Editing a minibinder against a helix-turn-helix domain

The binder covered one helix of the target and the loops at either end of it. This surface ran from a loop with acidic and aromatic side chains, along a helical face rich in arginine and lysine, to a loop carrying an isoleucine and a histidine. The target was a helix-turn-helix domain from Pseudomonadota, and the minibinder met it with two helices. All structures and outcomes here were computed, and none was measured.

Target sequence: MDLQAIFTTRFKQARKAKKLTQEQLGIAIGLDEFVASTRINRYEKGIHLPDLQTLARIAEILDVPPAFFFAEDVLAENILIFKMNNNEKKASMKTNPLQNKFSDLK

Starting binder, 77 residues: SESARRQKKIDELYGRLMKLEAAVAKVKAKLDKELANGGKNKKEIKKLRKKRRKLSKADKGTNKKIVKLVDKQKAAQ

Predicted complex (target, then binder):
């Protein structure tokens, strides 16, 4: 498993899906406009990895769970599906403390 | 080896890139200070903006060289 190759693939995939240029992404996460594109380019090429705080901002802007960046093919797809389904369940869920059965299925 | 020589060049260019980006930040700080003081020193502001563009161009050129060498390193594996 080559985590750097997985990261760069998923990074580019998520950026392209949001239709953001490298410059636009860099500006959106707070980078100086004159270094934004080159900094993001180096992340995307695996020349260096962002720190965890920066990665969290990137994930937020790209609207993916941070785990997406480190998931191989099928797992990455399932992470996105899980996120989408969980958001729908939260939107329609009604609070009932007696319905916490799933916490006991560990 | 060719791979080792290429990696050494990548490291050297990365060091230059870090220096260029630090210089961009330093020039931006000076520019922000001039603008916060009312922007009266228009000659200095013009000089700082020109310098910032020059440094940004060098940063982009250096980054392009690093990316090209990294791509060659990957193809050699």
């Amino acid at each position: 498993m080559d985590l750097q190759a997985i990261f760069t693939t998923r990074f580019k995939q998520a950026r392209k899906a949001k239709k953001l240029t490298q410059e636009q992404l860099g500006i959106a996460i707070g980078l100086d406009e004159f270094v934004a594109s080159t900094r993001i380019n180096r992340y995307e090429k695996g020349i260096h990895l962002p720190d965890l705080q920066t990665l969290a901002r990137i994930a937020e802007i790209l609207d993916v769970p941070p785990a997406f960046f480190f998931a191989e093919d099928v797992l990455a797809e399932n992470i996105l599906i899980f996120k989408m389904n969980n958001n729908e369940k939260k939107a329609s869920m009604k609070t009932n403390p007696l319905q916490n059965k799933f916490s006991d299925l560990k | 080896s060719e791979s080792a020589r290429r990696q050494k060049k990548i490291d050297e260019l990365y060091g230059r890139l870090m220096k260029l980006e630090a210089a961009v930040a330093k020039v931006k700080a000076k520019l922000d200070k001039e603008l916060a003081n009312g922007g009266k020193n228009k000659k200095e502001i013009k000089k700082l903006r020109k310098k910032r563009r020059k440094l940004s161009k060098a940063d982009k050129g250096t980054n392009k060289k690093i990316v090209k060498l990294v791509d060659k390193q990957k193809a050699a594996q």

In the starting model, the binder's first helix presented Y14, L17, E21, V24 and K28. Its second helix ran alongside, from R52 near the target's D32 to K74 near the target's K45. Each step edited the best design so far and was compared with it.

Step 1 was V24K, in the first helix. Predicted affinity fell sharply. The valine had packed against the target's V35, and the lysine variant could not be placed on the target with confidence. A long, charged side chain probably suited this small hydrophobic contact poorly.

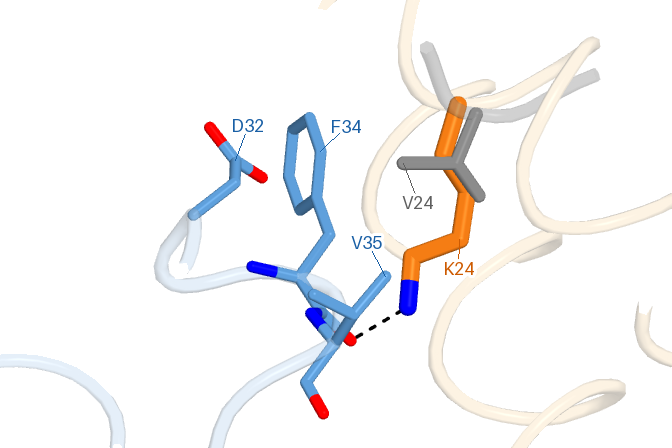
V24K near the target's D32, F34 and V35, with the old side chain in gray, the new one in orange and target residues in blue. Dashes in these pictures mark polar contacts in a single prediction; only those that persist from model to model count as bonds in the text.

Step 2 combined E21D in the first helix with R52M in the second. In silico, affinity declined. The binder's E21 had touched the target's V35 and formed salt bridges with R39 and R42, while R52 had paired with the target's D32 and rested on F34. The variant gave no reliable pose. Aspartate shortens the acid's reach and methionine removes a charge, so either could have been responsible.

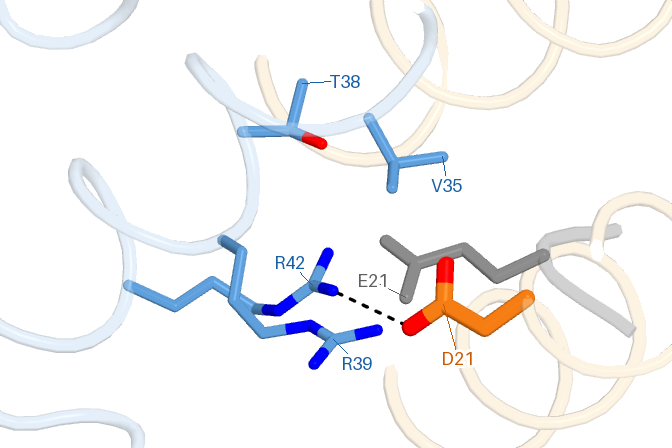
E21D near the target's V35, T38, R39 and R42.

Step 3 was E21K. It seemed from the prediction that this left affinity much lower. Again the binding pose was uncertain. The edit replaced the partner of the target's R39 and R42 with another positive charge, likely turning attraction into repulsion. The starting design remained the best so far.

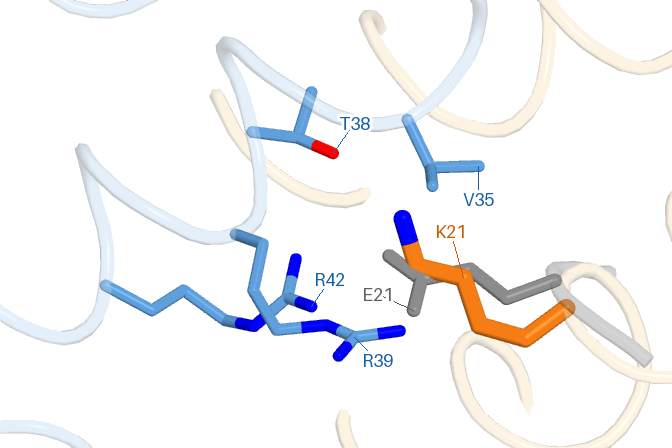
E21K, with the variant overlaid on the earlier design's pose, near the target's V35, T38, R39 and R42.

Step 4 combined Y14D in the first helix with D59L in the second. With these in place, modelled binding was stronger. The tyrosine had lain against the target's I47 and H48, hydrogen bonding to the histidine, and the aspartate kept the H48 contact and bond. At position 59, a hydrogen bond to the target's T38 gave way to leucine packing on V35. The binder also lost K60's contact with T38 and the hydrogen bonds from S56 to the F34 backbone and from N63 to R42. An acid near a basic surface and a leucine against a valine were both plausible gains, but their shares could not be separated. Both edits were carried forward.

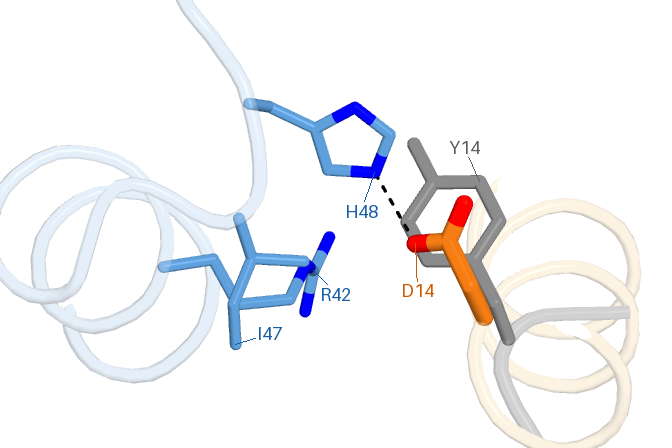
Y14D near the target's R42, I47 and H48.

Step 5 combined L59I and N63L, a turn apart on the second helix. Predicted affinity fell. Isoleucine sat on the target's T38 instead of V35. The binder's N63 had packed on T38, and leucine there reached N41 and R42 as well, though its side chain cannot hydrogen bond. The binder's D14 gained contacts with R42 and I47, but V67, D71 and K74 all lost hold of the target's K45. The pair may have shifted the second helix.

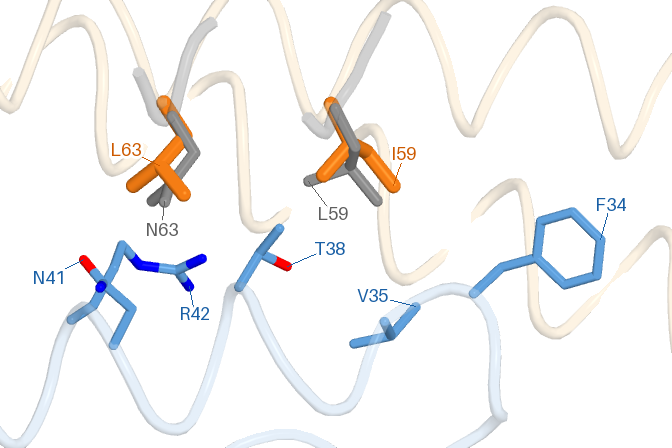
N63L and L59I near the target's F34, V35, T38, N41 and R42.

Step 6 was V70R, further along the second helix. In silico, affinity declined. The valine had packed on the target's I47. Arginine instead hydrogen bonded to the backbone of K45, while the binder's K74 lost its own bond there and D14 gained a salt bridge with R42. Giving up hydrophobic contact to add positive charge near a lysine was apparently a poor trade.

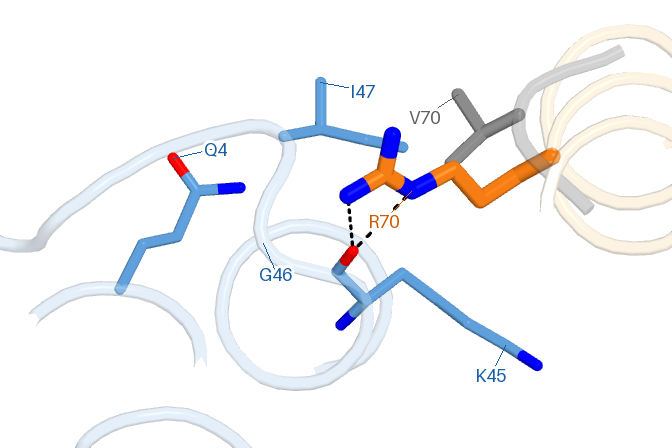
V70R near the target's Q4, K45, G46 and I47.

Step 7 was L59F. The prediction suggested that it left affinity lower. The ring kept leucine's contact with the target's V35 and added T38. The target's R42 gained bonds to the binder's D14 and N63 but lost its salt bridge with E21, and D14 left H48. The binder's V24 also touched D32. The extra bulk may have pushed the first helix out of its preferred position.

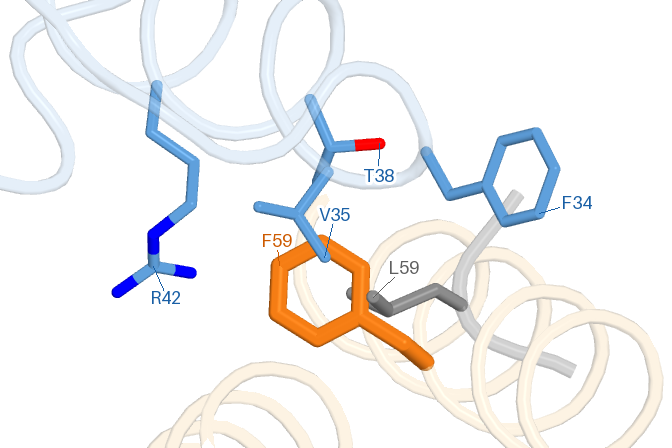
L59F near the target's F34, V35, T38 and R42.

Step 8 was K74E, near the end of the second helix. With it in place, modelled binding was about the same. Lysine had hydrogen bonded to the backbone of the target's K45, whereas glutamate only grazed that residue, and the binder's D14 gained a salt bridge with R42. Tolerance of a charge reversal suggested that this edge position mattered little. The design from step 4 remained the best so far.

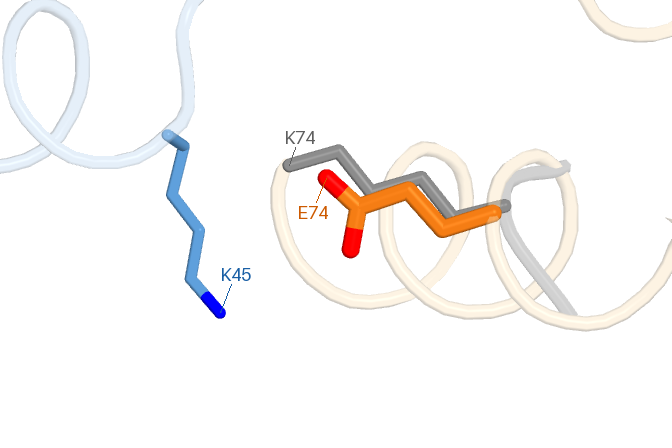
K74E near the target's K45.

Step 9 was M18D, in the first helix. Predicted affinity rose. Methionine had only brushed the target's H48, while aspartate formed a salt bridge with R42. The binder's D14 also engaged R42 through side chain and backbone and packed on I47, although V67 lost contact with K45. The binder's D14, D18 and E21 now gathered around one arginine, and this charge complementarity probably explained the gain. M18D was carried forward.

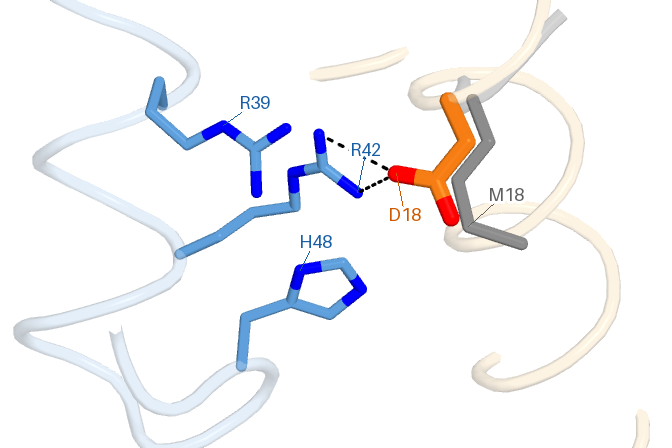
M18D near the target's R39, R42 and H48.

Step 10 combined V24Y and R52K, both facing the target's acidic loop. In silico, affinity declined steeply. Tyrosine kept valine's contacts with the target's D32 and V35, added F34 and hydrogen bonded to D32, which the binder's K28 also touched. Lysine, however, hardly reached D32, losing arginine's salt bridge and its packing on F34. The binder's L59 left V35, and N63 lost its hydrogen bond to N41. Crowding by the ring, the shorter basic side chain, or both may have loosened the second helix.

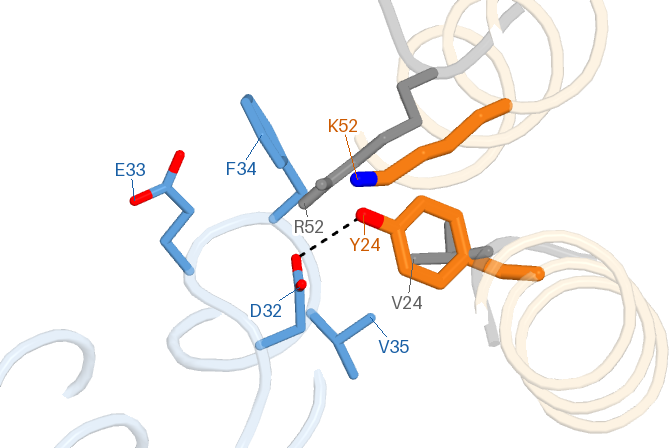
V24Y and R52K near the target's D32, E33, F34 and V35.

Step 11 combined D14L and R52I. The prediction suggested that they left affinity lower. Leucine gave up aspartate's bonds to the target's R42 and H48 and only skimmed I47 and H48. Isoleucine stayed on F34 but could not pair with D32. The binder's K28 took over that salt bridge and N63 bonded to R42, but D18 lost R42, V24 lost V35 and V70 lost a contact with K45. Each edit removed a charged partner, so neither could be blamed alone.

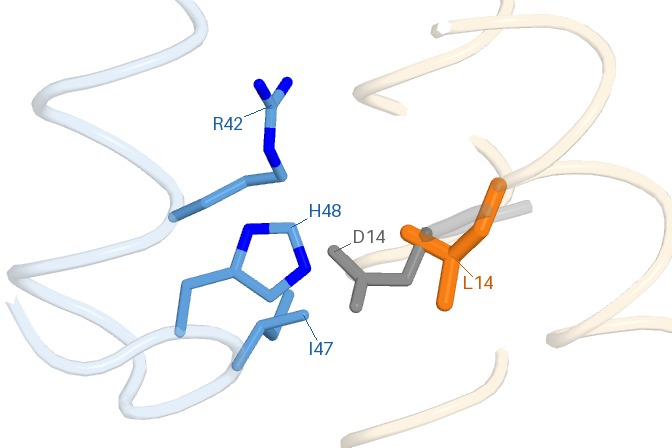
D14L near the target's R42, I47 and H48.

Step 12 was N37D, at the far end of the binder's first helix. With it in place, modelled binding was about the same. Neither side chain made lasting contact with the target, so the added charge was probably too remote to matter. The design from step 9 remained the best so far.

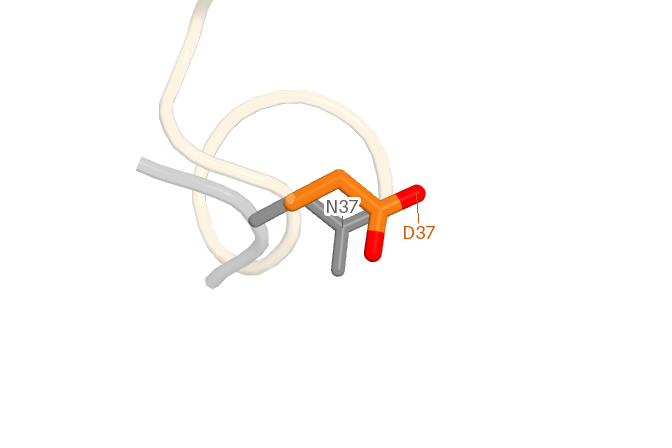
N37D, with no target residue close enough to be drawn.

Step 13 was I66A, in the second helix. Predicted affinity rose substantially. Isoleucine had packed on the target's I47, which alanine scarcely touched, and contact with the target's K45 passed from the binder's V70 to V67. These contacts did not explain so large a gain. Possibly the smaller side chain let the helices settle better, helped by alanine's strong helix preference. I66A was carried forward.

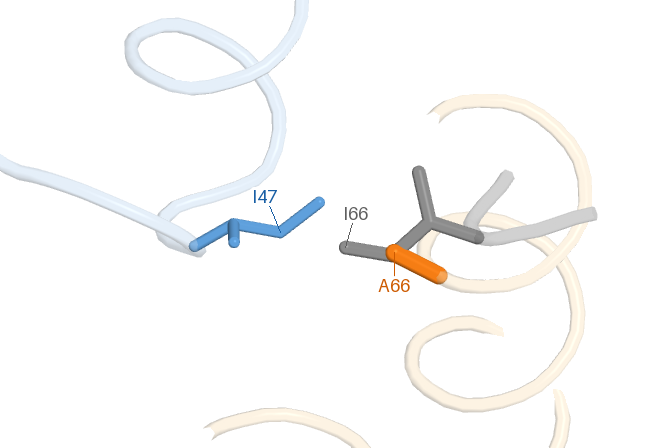
I66A near the target's I47.

Step 14 was L59E. In silico, affinity declined. Glutamate still touched the target's V35 and added packing and a hydrogen bond with T38. That bond probably did not repay the cost of placing a charge against valine. Aspartate, isoleucine, phenylalanine and glutamate at this position had all contacted T38, and each belonged to a design predicted to bind less well than its leucine counterpart.

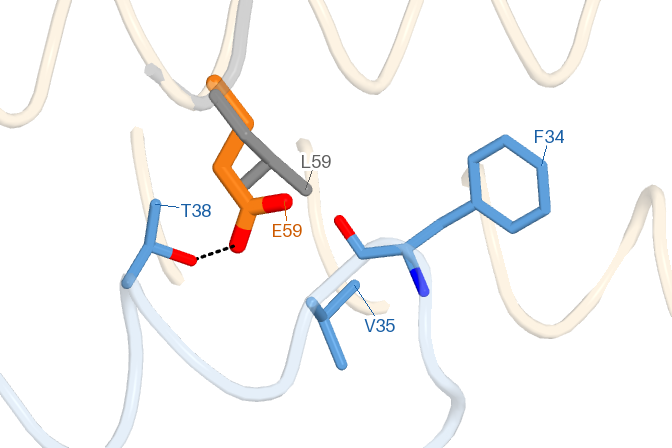
L59E near the target's F34, V35 and T38.

Step 15 was K60R, in the second helix. It seemed to leave predicted affinity where it was. Both side chains only grazed the target's T38, and the charge was unchanged.

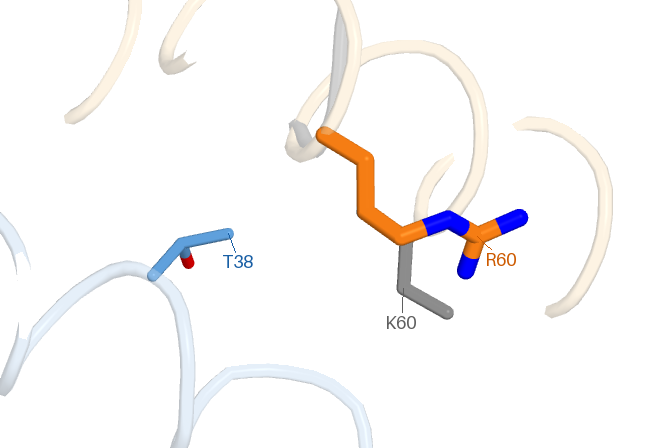
K60R near the target's T38.

Step 16 combined N37D and K60R. With both in place, modelled binding was about the same. The binder's position 37 stayed clear of the target and position 60 stayed at the fringe of T38, consistent with each edit's neutrality alone. Neither was kept.

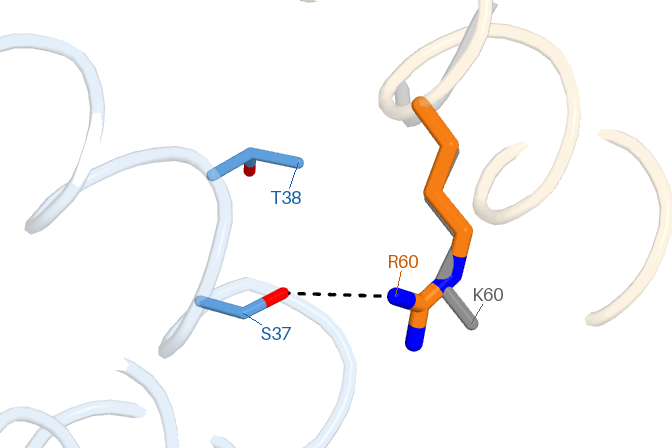
K60R near the target's S37 and T38.

The best design overall came from step 13 and carried Y14D, M18D, D59L and I66A. It had a confidently modelled interface and was predicted to bind far more strongly than the start.

Final binder: SESARRQKKIDELDGRLDKLEAAVAKVKAKLDKELANGGKNKKEIKKLRKKRRKLSKALKGTNKKAVKLVDKQKAAQ

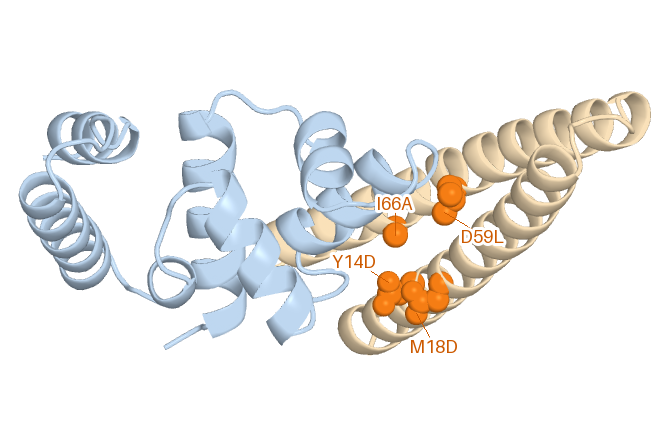
The final complex, with the target in pale blue, the binder in pale orange and side chains that differ from the start as orange spheres.

The predictions favored an acidic first helix facing the target's arginines: glutamate at 21 reaching R39 and R42, aspartate at 18 on R42, and aspartate at 14 linking R42 and H48, though position 14 was never edited alone. They favored modest hydrophobic side chains around the target's V35, with valine at 24 and leucine at 59. Near the target's I47, they preferred valine at 70 and a small alanine at 66.

The binder's R52 paired with the target's D32 and lay on F34. Every variant lacking it had weaker predicted binding, although each also carried another edit. The binder's L17 on R42, S56 on F34, N63 on T38 and N41, and V67 and D71 on K45 completed the interface, without being tested individually. Binder positions 37, 60 and 74 tolerated the edits tried. The predictions argued against positive charge at 21, 24 or 70, against an acid or aromatic ring at 59, and against assuming that added contact meant a better fit.